Student: The target is aspartate 1-decarboxylase, with this sequence: MNITLLKSKIHRASVTEARLDYIGSISIDEKLLQASGILEYEKVQVVNVNNGARFETYTIATQEEGVVCLNGAAARLAEVGDKVIIMSYADFNEEEAKTFKPKVVFVDENNTATKITNYEKHGAIF

The starting minibinder is: NVERLRQDIRDLEGHIARIQQRIREQPGEVREHARKRAEETEAAGGNLSPEQRANHARSIRRDKRTMKGRKKQLAHLQAKLAKTRRALAAAQ

This is the structural model for those sequences.
């Protein structure tokens, strides 16, 4: 039996751009994708901290440093400057799931990774 | 349909109004950030540490990126609103 767990999370990245008339996706600085282990074209869930919106899309890597850009209809769900949590999930067998820890990437206001950790505790503030 | 187009217009108008307000407030925020940097420079006697210089550069870069991004988003939303209004007129 497979269990779906959080694989990776980029925590509170700032939206730098929102482009309504593009194909739906989220463009992310490749350094953040590398830090989080999220692949280009991987399905991610995005939660907007500022307004509570939640949606799914796929990633596109960009070489533009610090970019987090919402493309297409997702651009209606955010304003530049909003904070988002970007999460990927994966399926694990029961044995893998027992010991798996997600990779969590924290960023500063420029979307530069400041801390990478393999766990979250209830009530932790970063 | 007509009702969906009307709802889309209301949503776009609300979003545009919020972005316009953030753009109006932004010069004051940029000035405040610059004032804080100047205070730190004065307190350091003009001799900022490497870390302080890096923080100042990040502050400036963030303000520029946010200003540009908000103006771009506003332009996209306004263009979409105009298109949606034309579609509504054609459907009525």
């Amino acid at each position: 039996m497979n269990i779906t767990l959080l694989k990776s999370k980029i925590h509170r990245a700032s939206v730098t751009e929102a482009r309504l008339d593009y194909i739906g996706s989220i463009s992310i600085d490749e350094k953040l994708l590398q830090a989080s282990g999220i692949l280009e074209y991987e399905k991610v869930q995005v939660v907007n901290v500022n307004n509570g919106a939640r949606f799914e899309t796929y990633t596109i890597a960009t070489q533009e440093e610090g970019v987090v850009c919402l493309n297409g209809a997702a651009a209606r769900l955010a304003e530049v400057g909003d904070k988002v949590i970007i999460m990927s999930y994966a399926d694990f067998n029961e044995e893998e799931a027992k010991t798996f820890k997600p990779k969590v990437v924290f960023v500063d206001e420029n979307n530069t990774a400041t801390k990478i950790t393999n766990y979250e505790k209830h009530g932790a503030i970063f | 349909n007509v009702e969906r187009l009307r709802q889309d217009i209301r949503d776009l108008e609300g979003h545009i109004a919020r972005i316009q307000q953030r753009i109006r407030e932004q010069p004051g925020e940029v000035r405040e950030h610059a004032r804080k940097r100047a205070e730190e420079t004065e307190a350091a006697g003009g001799n900022l540490s490497p870390e302080q210089r890096a923080n100042h550069a990040r502050s400036i870069r963030r303000d520029k990126r946010t200003m540009k991004g908000r103006k771009k988003q506003l332009a996209h939303l306004q263009a979409k609103l105009a298109k949606t209004r034309r579609a509504l007129a054609a459907a009525q």

All structures and changes in binding here are computed predictions rather than measurements. Is the binder predicted to be worse after Q73->M?

Tutor: Yes, it is predicted to bind far worse. Q73, on the binder's second helix, rests against target A18 and V80 and hydrogen bonds to the backbone of A78 and V80. Methionine lacks the amide that makes those bonds, which may be why this design cannot be placed reliably on the target.

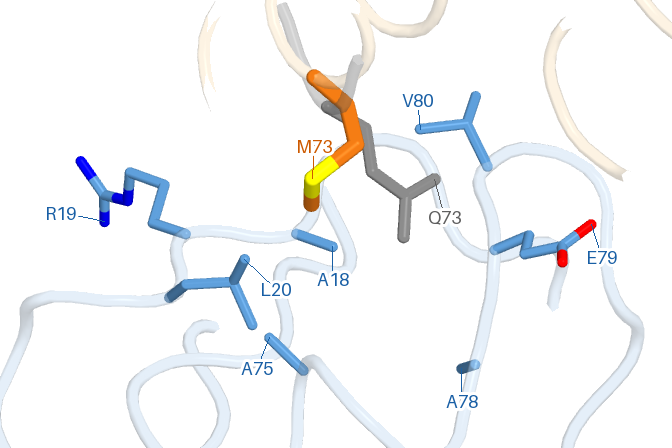
Q73->M near target A18, A78 and V80, with the old side chain gray, the new one orange and target residues blue. Throughout, dashed lines are the polar contacts of just the one model drawn; the text follows the consensus of the predictions, so the two can differ.

Student: Might the D8->Y design be expected to bind more poorly?

Tutor: No; binding should be similar. D8, on the binder's first helix, has no consistent partner. Tyrosine reaches target R76, but the added contact brings no apparent benefit, so the starting design remains the running best.

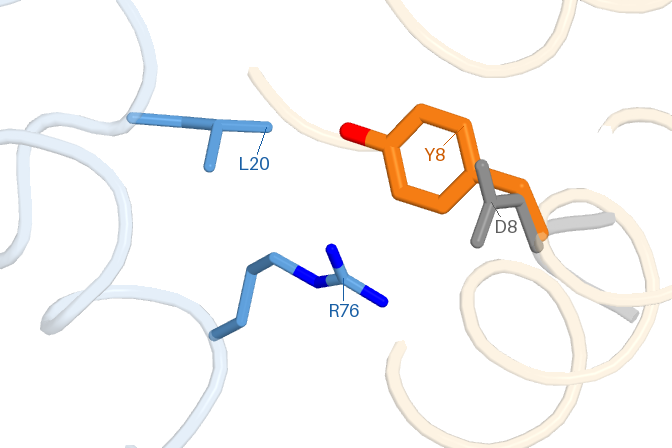
D8->Y beside target L20 and R76.

Student: Consider H56->F. Does it raise, lower or preserve binding?

Tutor: It preserves predicted binding. Neither ring engages the target steadily from this spot on the second helix, and the edit is not kept.

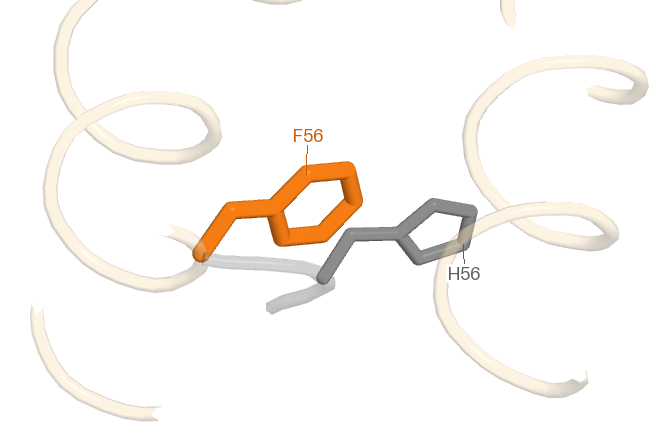
H56->F, with no target residue near enough to show.

Student: Is the K72->V design a stronger binder than the running best?

Tutor: Yes, far stronger in the predictions, and it becomes the running best. The lysine on the second helix only grazes target E17, whereas valine sits against target R19. Binder L12 also gains contact with target R76. Arginine has a hydrocarbon stem below its charged tip, so a small nonpolar neighbour plausibly suits R19 better than another positive charge.

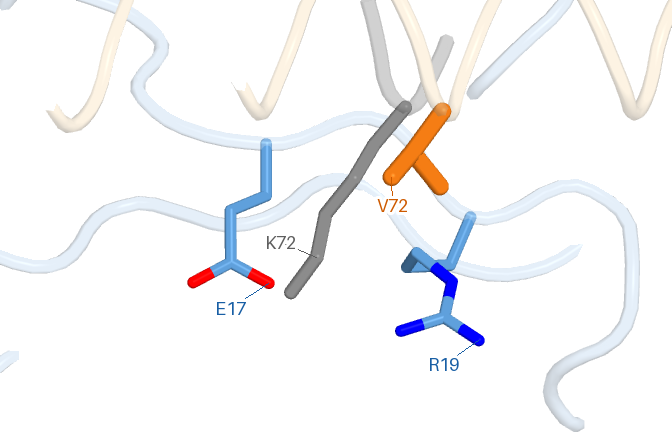
K72->V beside target E17 and R19.

Student: How does H15->N affect recognition of the target?

Tutor: Recognition is predicted to suffer greatly. H15, on the binder's first helix, lies against target R76 and E79 and hydrogen bonds to the backbone of A78. Asparagine merely brushes E79, probably being too small to fill that space. Binder L12 also loses its contact, and binder R70 and Q73 lose backbone bonds to target V80 and A75, respectively.

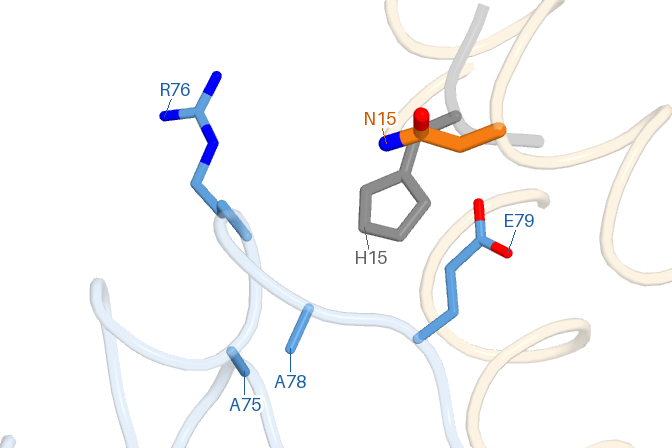
H15->N among target R76, A78 and E79.

Student: Is H76->N likely to hurt the interaction?

Tutor: Yes, it is expected to hurt badly. H76, on the binder's second helix, leans on target R19, while asparagine only skims the target from A18 to D21. The ring seems to supply a packing surface that a small neutral amide cannot replace.

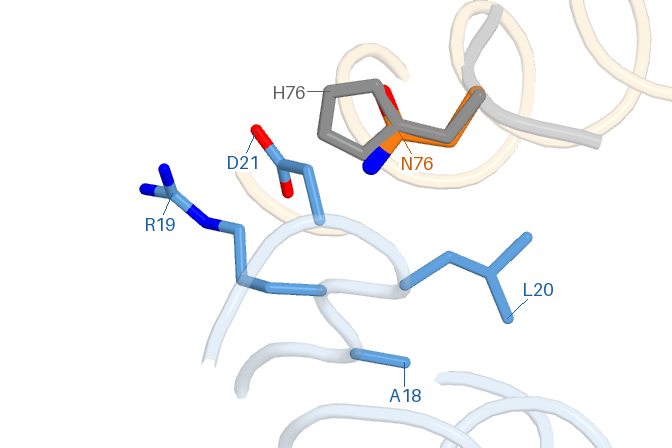
H76->N beside target A18, R19, L20 and D21.

Student: Is the binder worse after H15->R than the running best?

Tutor: Yes, it is predicted to bind worse. Arginine forms a salt bridge with target E79 and bonds to the backbone of R76 and A78, but the histidine's packing disappears, as do the contacts of binder D8 and L12 with target R76. Extra polar bonds apparently do not make up for the ring's fit.

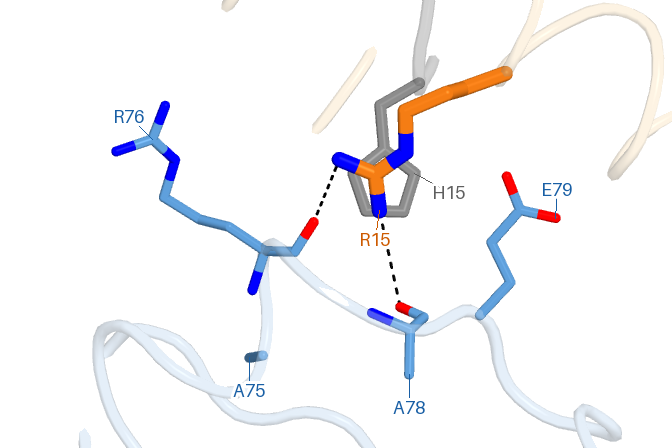
H15->R among target R76, A78 and E79.

Student: Might V72->E be expected to weaken binding?

Tutor: Yes, poorer binding is expected. Valine's contact with target R19 goes, and glutamate finds no lasting partner. Placing an opposite charge near an arginine does not guarantee a salt bridge.

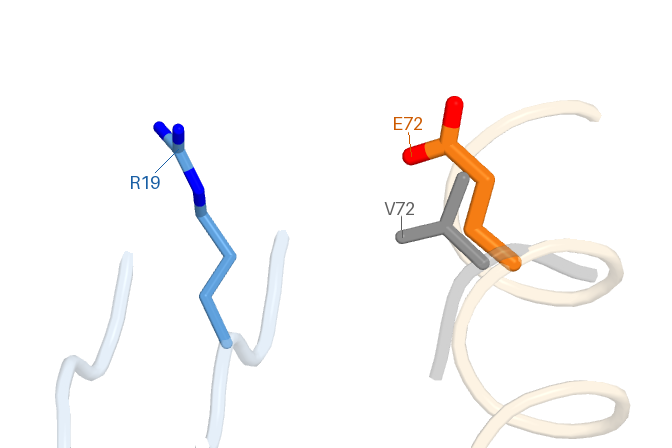
V72->E next to target R19.

Student: Consider Q73->V. Does binding rise, fall or hold?

Tutor: Predicted binding falls sharply. In the running best, the glutamine bonds to the backbone of target A75, A78 and V80. Valine's short nonpolar side chain cannot do that, and no dependable binding arrangement emerges.

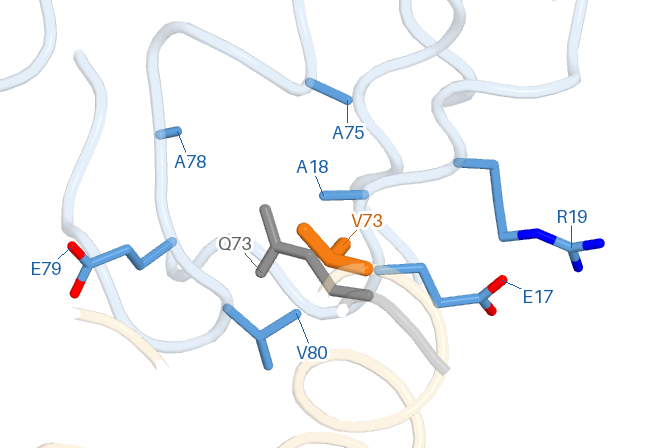
Q73->V, laid onto the earlier design's pose, near target A75, A78 and V80.

Student: Is the K80->E design stronger than the running best?

Tutor: Yes, it is predicted to be stronger, and the edit is carried forward with V72. Both side chains touch target L20 from the second helix, so the contacts alone do not explain the gain. Charge may: the lysine lies near target R76 in the starting design, and a negative residue should suit that neighbourhood better.

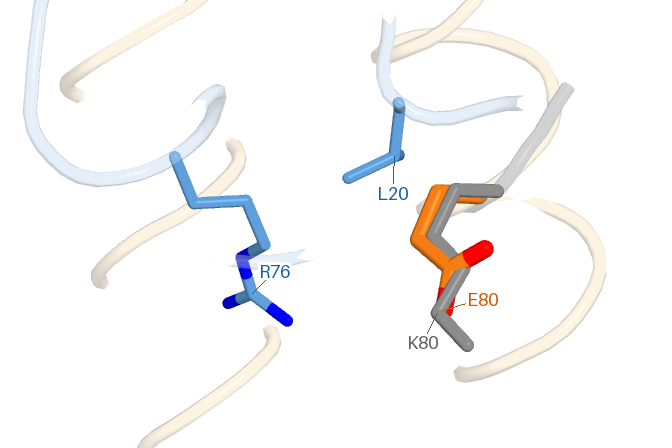
K80->E beside target L20 and R76.

Student: With binder E80 in place, what does H15->N do to recognition?

Tutor: Modelled recognition suffers. Asparagine again gives up the ring's packing and its bond to target A78, and binder R22 loses its salt bridge to target D82. A new bridge between binder E80 and target R76 appears insufficient to compensate.

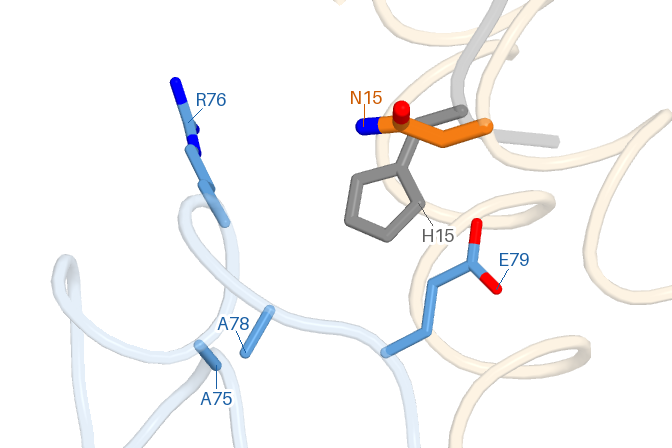
H15->N near target A75, R76, A78 and E79.

Student: Would Q73->R be likely to harm the interaction?

Tutor: Yes, severe harm is predicted. Arginine bonds to the backbone of target A18, A75 and A78 and pairs with E79, but drops the bond to V80. Meanwhile binder R18 loses its bridge to target E79, and binder H15 trades its bond to target A78 for other contacts. The longer side chain may disturb its neighbours by competing for their partners.

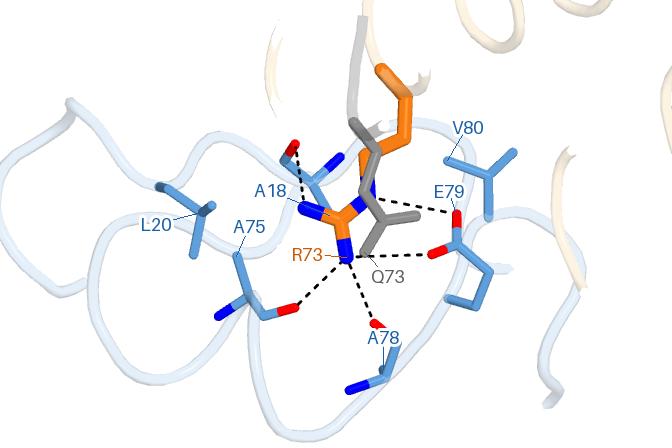
Q73->R among target A18, A75, A78, E79 and V80.

Student: Does R65->Y leave the binder worse than the running best?

Tutor: Yes, far worse by prediction. R65, on the binder's second helix, lies along target T16 and V67 and bonds to the backbone of target E65. Tyrosine holds none of these, and binder R62 loses its packing against target E109. A rigid ring probably cannot follow the path of the long, flexible arginine.

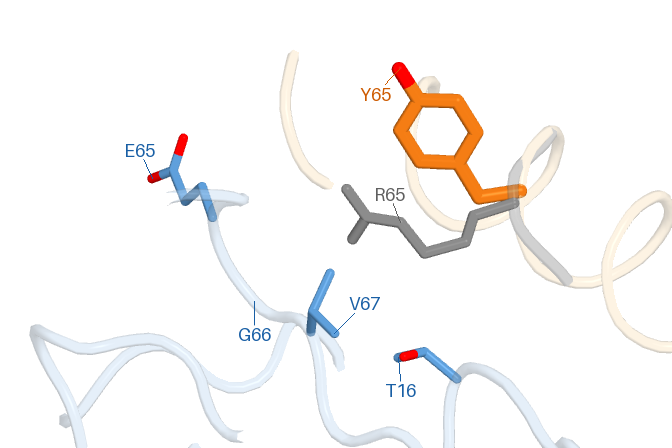
R65->Y near target T16, E65 and V67.

Student: Might the H76->D design bind more poorly?

Tutor: No; it is expected to bind better, and D76 joins V72 and E80 in the running best. Where histidine simply rests on target R19, aspartate forms a salt bridge with it and bonds to the backbone of target L20, despite the like charge of target D21 nearby. Since the similarly sized asparagine fares badly, the negative charge is the likely advantage.

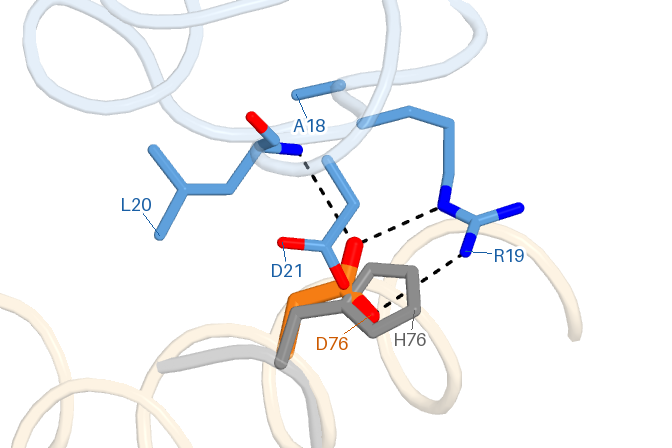
H76->D beside target R19, L20 and D21.

Student: Consider D76->E. Does it raise, lower or preserve binding?

Tutor: It preserves computed binding. Glutamate keeps the bridge to target R19 and the bond to L20, adding some packing against R19. Charge seems to matter more than length here, and binder D76 stays.

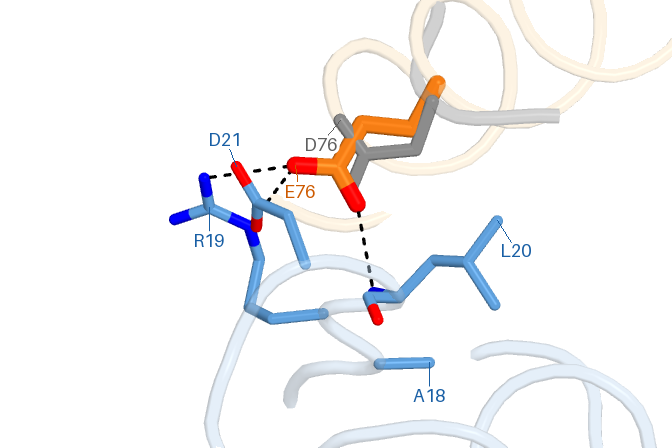
D76->E beside target R19, L20 and D21.

Student: Does H56->F, made on this running best, give a stronger binder?

Tutor: No, it is predicted to be equivalent. The position still makes no stable contact with the target. A salt bridge appears between binder D8 and target R76 without evident benefit, and the edit is left out.

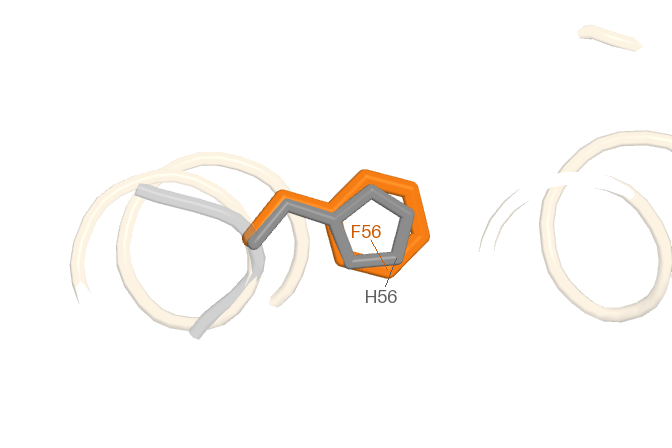
H56->F, with no target residue within drawing distance.

Student: What is the effect of G69->S on recognition?

Tutor: Predicted recognition is essentially the same. The glycine on the second helix scarcely meets target T16 and V80, while serine bonds to the T16 backbone and touches E17 and V80. There seems to be room for a small side chain but little need for it, so glycine remains.

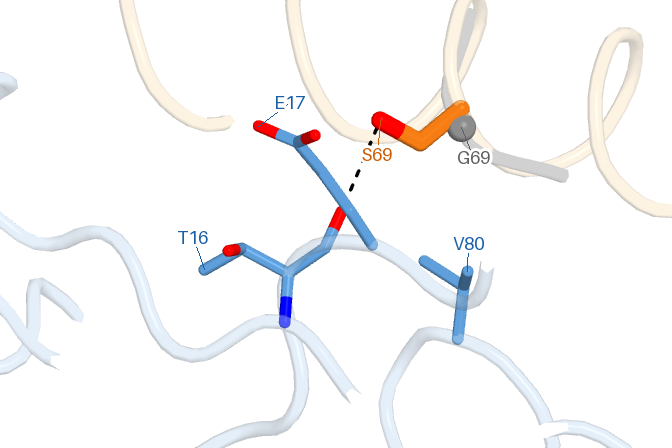
G69->S among target T16, E17 and V80.

Student: Is Q73->N likely to hurt the interaction?

Tutor: Yes, it is predicted to hurt. Asparagine still touches target V80 but loses the backbone bonds to A75, A78 and V80. It carries the same amide on a chain one carbon shorter, which suggests that reach matters as well as chemistry.

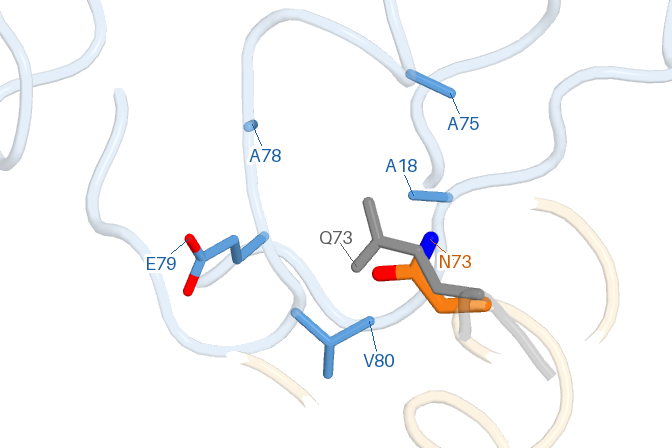
Q73->N near target A75, A78 and V80.

Student: Which design is best overall?

Tutor: The one combining K72->V, K80->E and H76->D. It is predicted to bind far better than the start, with a confidently modelled interface. Its sequence is: NVERLRQDIRDLEGHIARIQQRIREQPGEVREHARKRAEETEAAGGNLSPEQRANHARSIRRDKRTMKGRKVQLADLQAELAKTRRALAAAQ

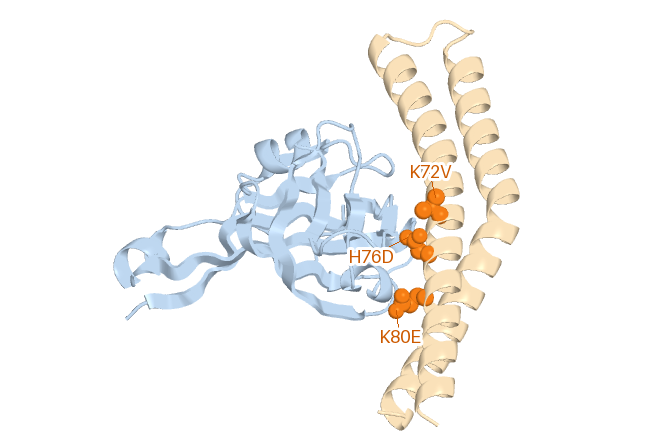
The whole final complex, with the target pale blue, the binder pale orange and side chains that differ from the start as orange spheres.

Student: What does this target want from a binder?

Tutor: The predictions favor a precise fit to the target's backbone from A75 to V80, supplied by glutamine at binder position 73 and histidine at 15. They also favor keeping binder R65 against target T16, E65 and V67. Binder R18 and R22 pair with target E79, though no edit tests them directly.

Around target R19 and L20, the preferred binder residues are a small nonpolar one at 72, either acidic residue at 76 and glutamate at 80. Binder positions 8, 56 and 69 tolerate the edits tried without gaining from them.

The predictions argue against lysine or glutamate at binder position 72, a neutral amide at 76 and tyrosine at 65. They also discourage replacing binder H15 or Q73, even with an arginine that offers a new salt bridge.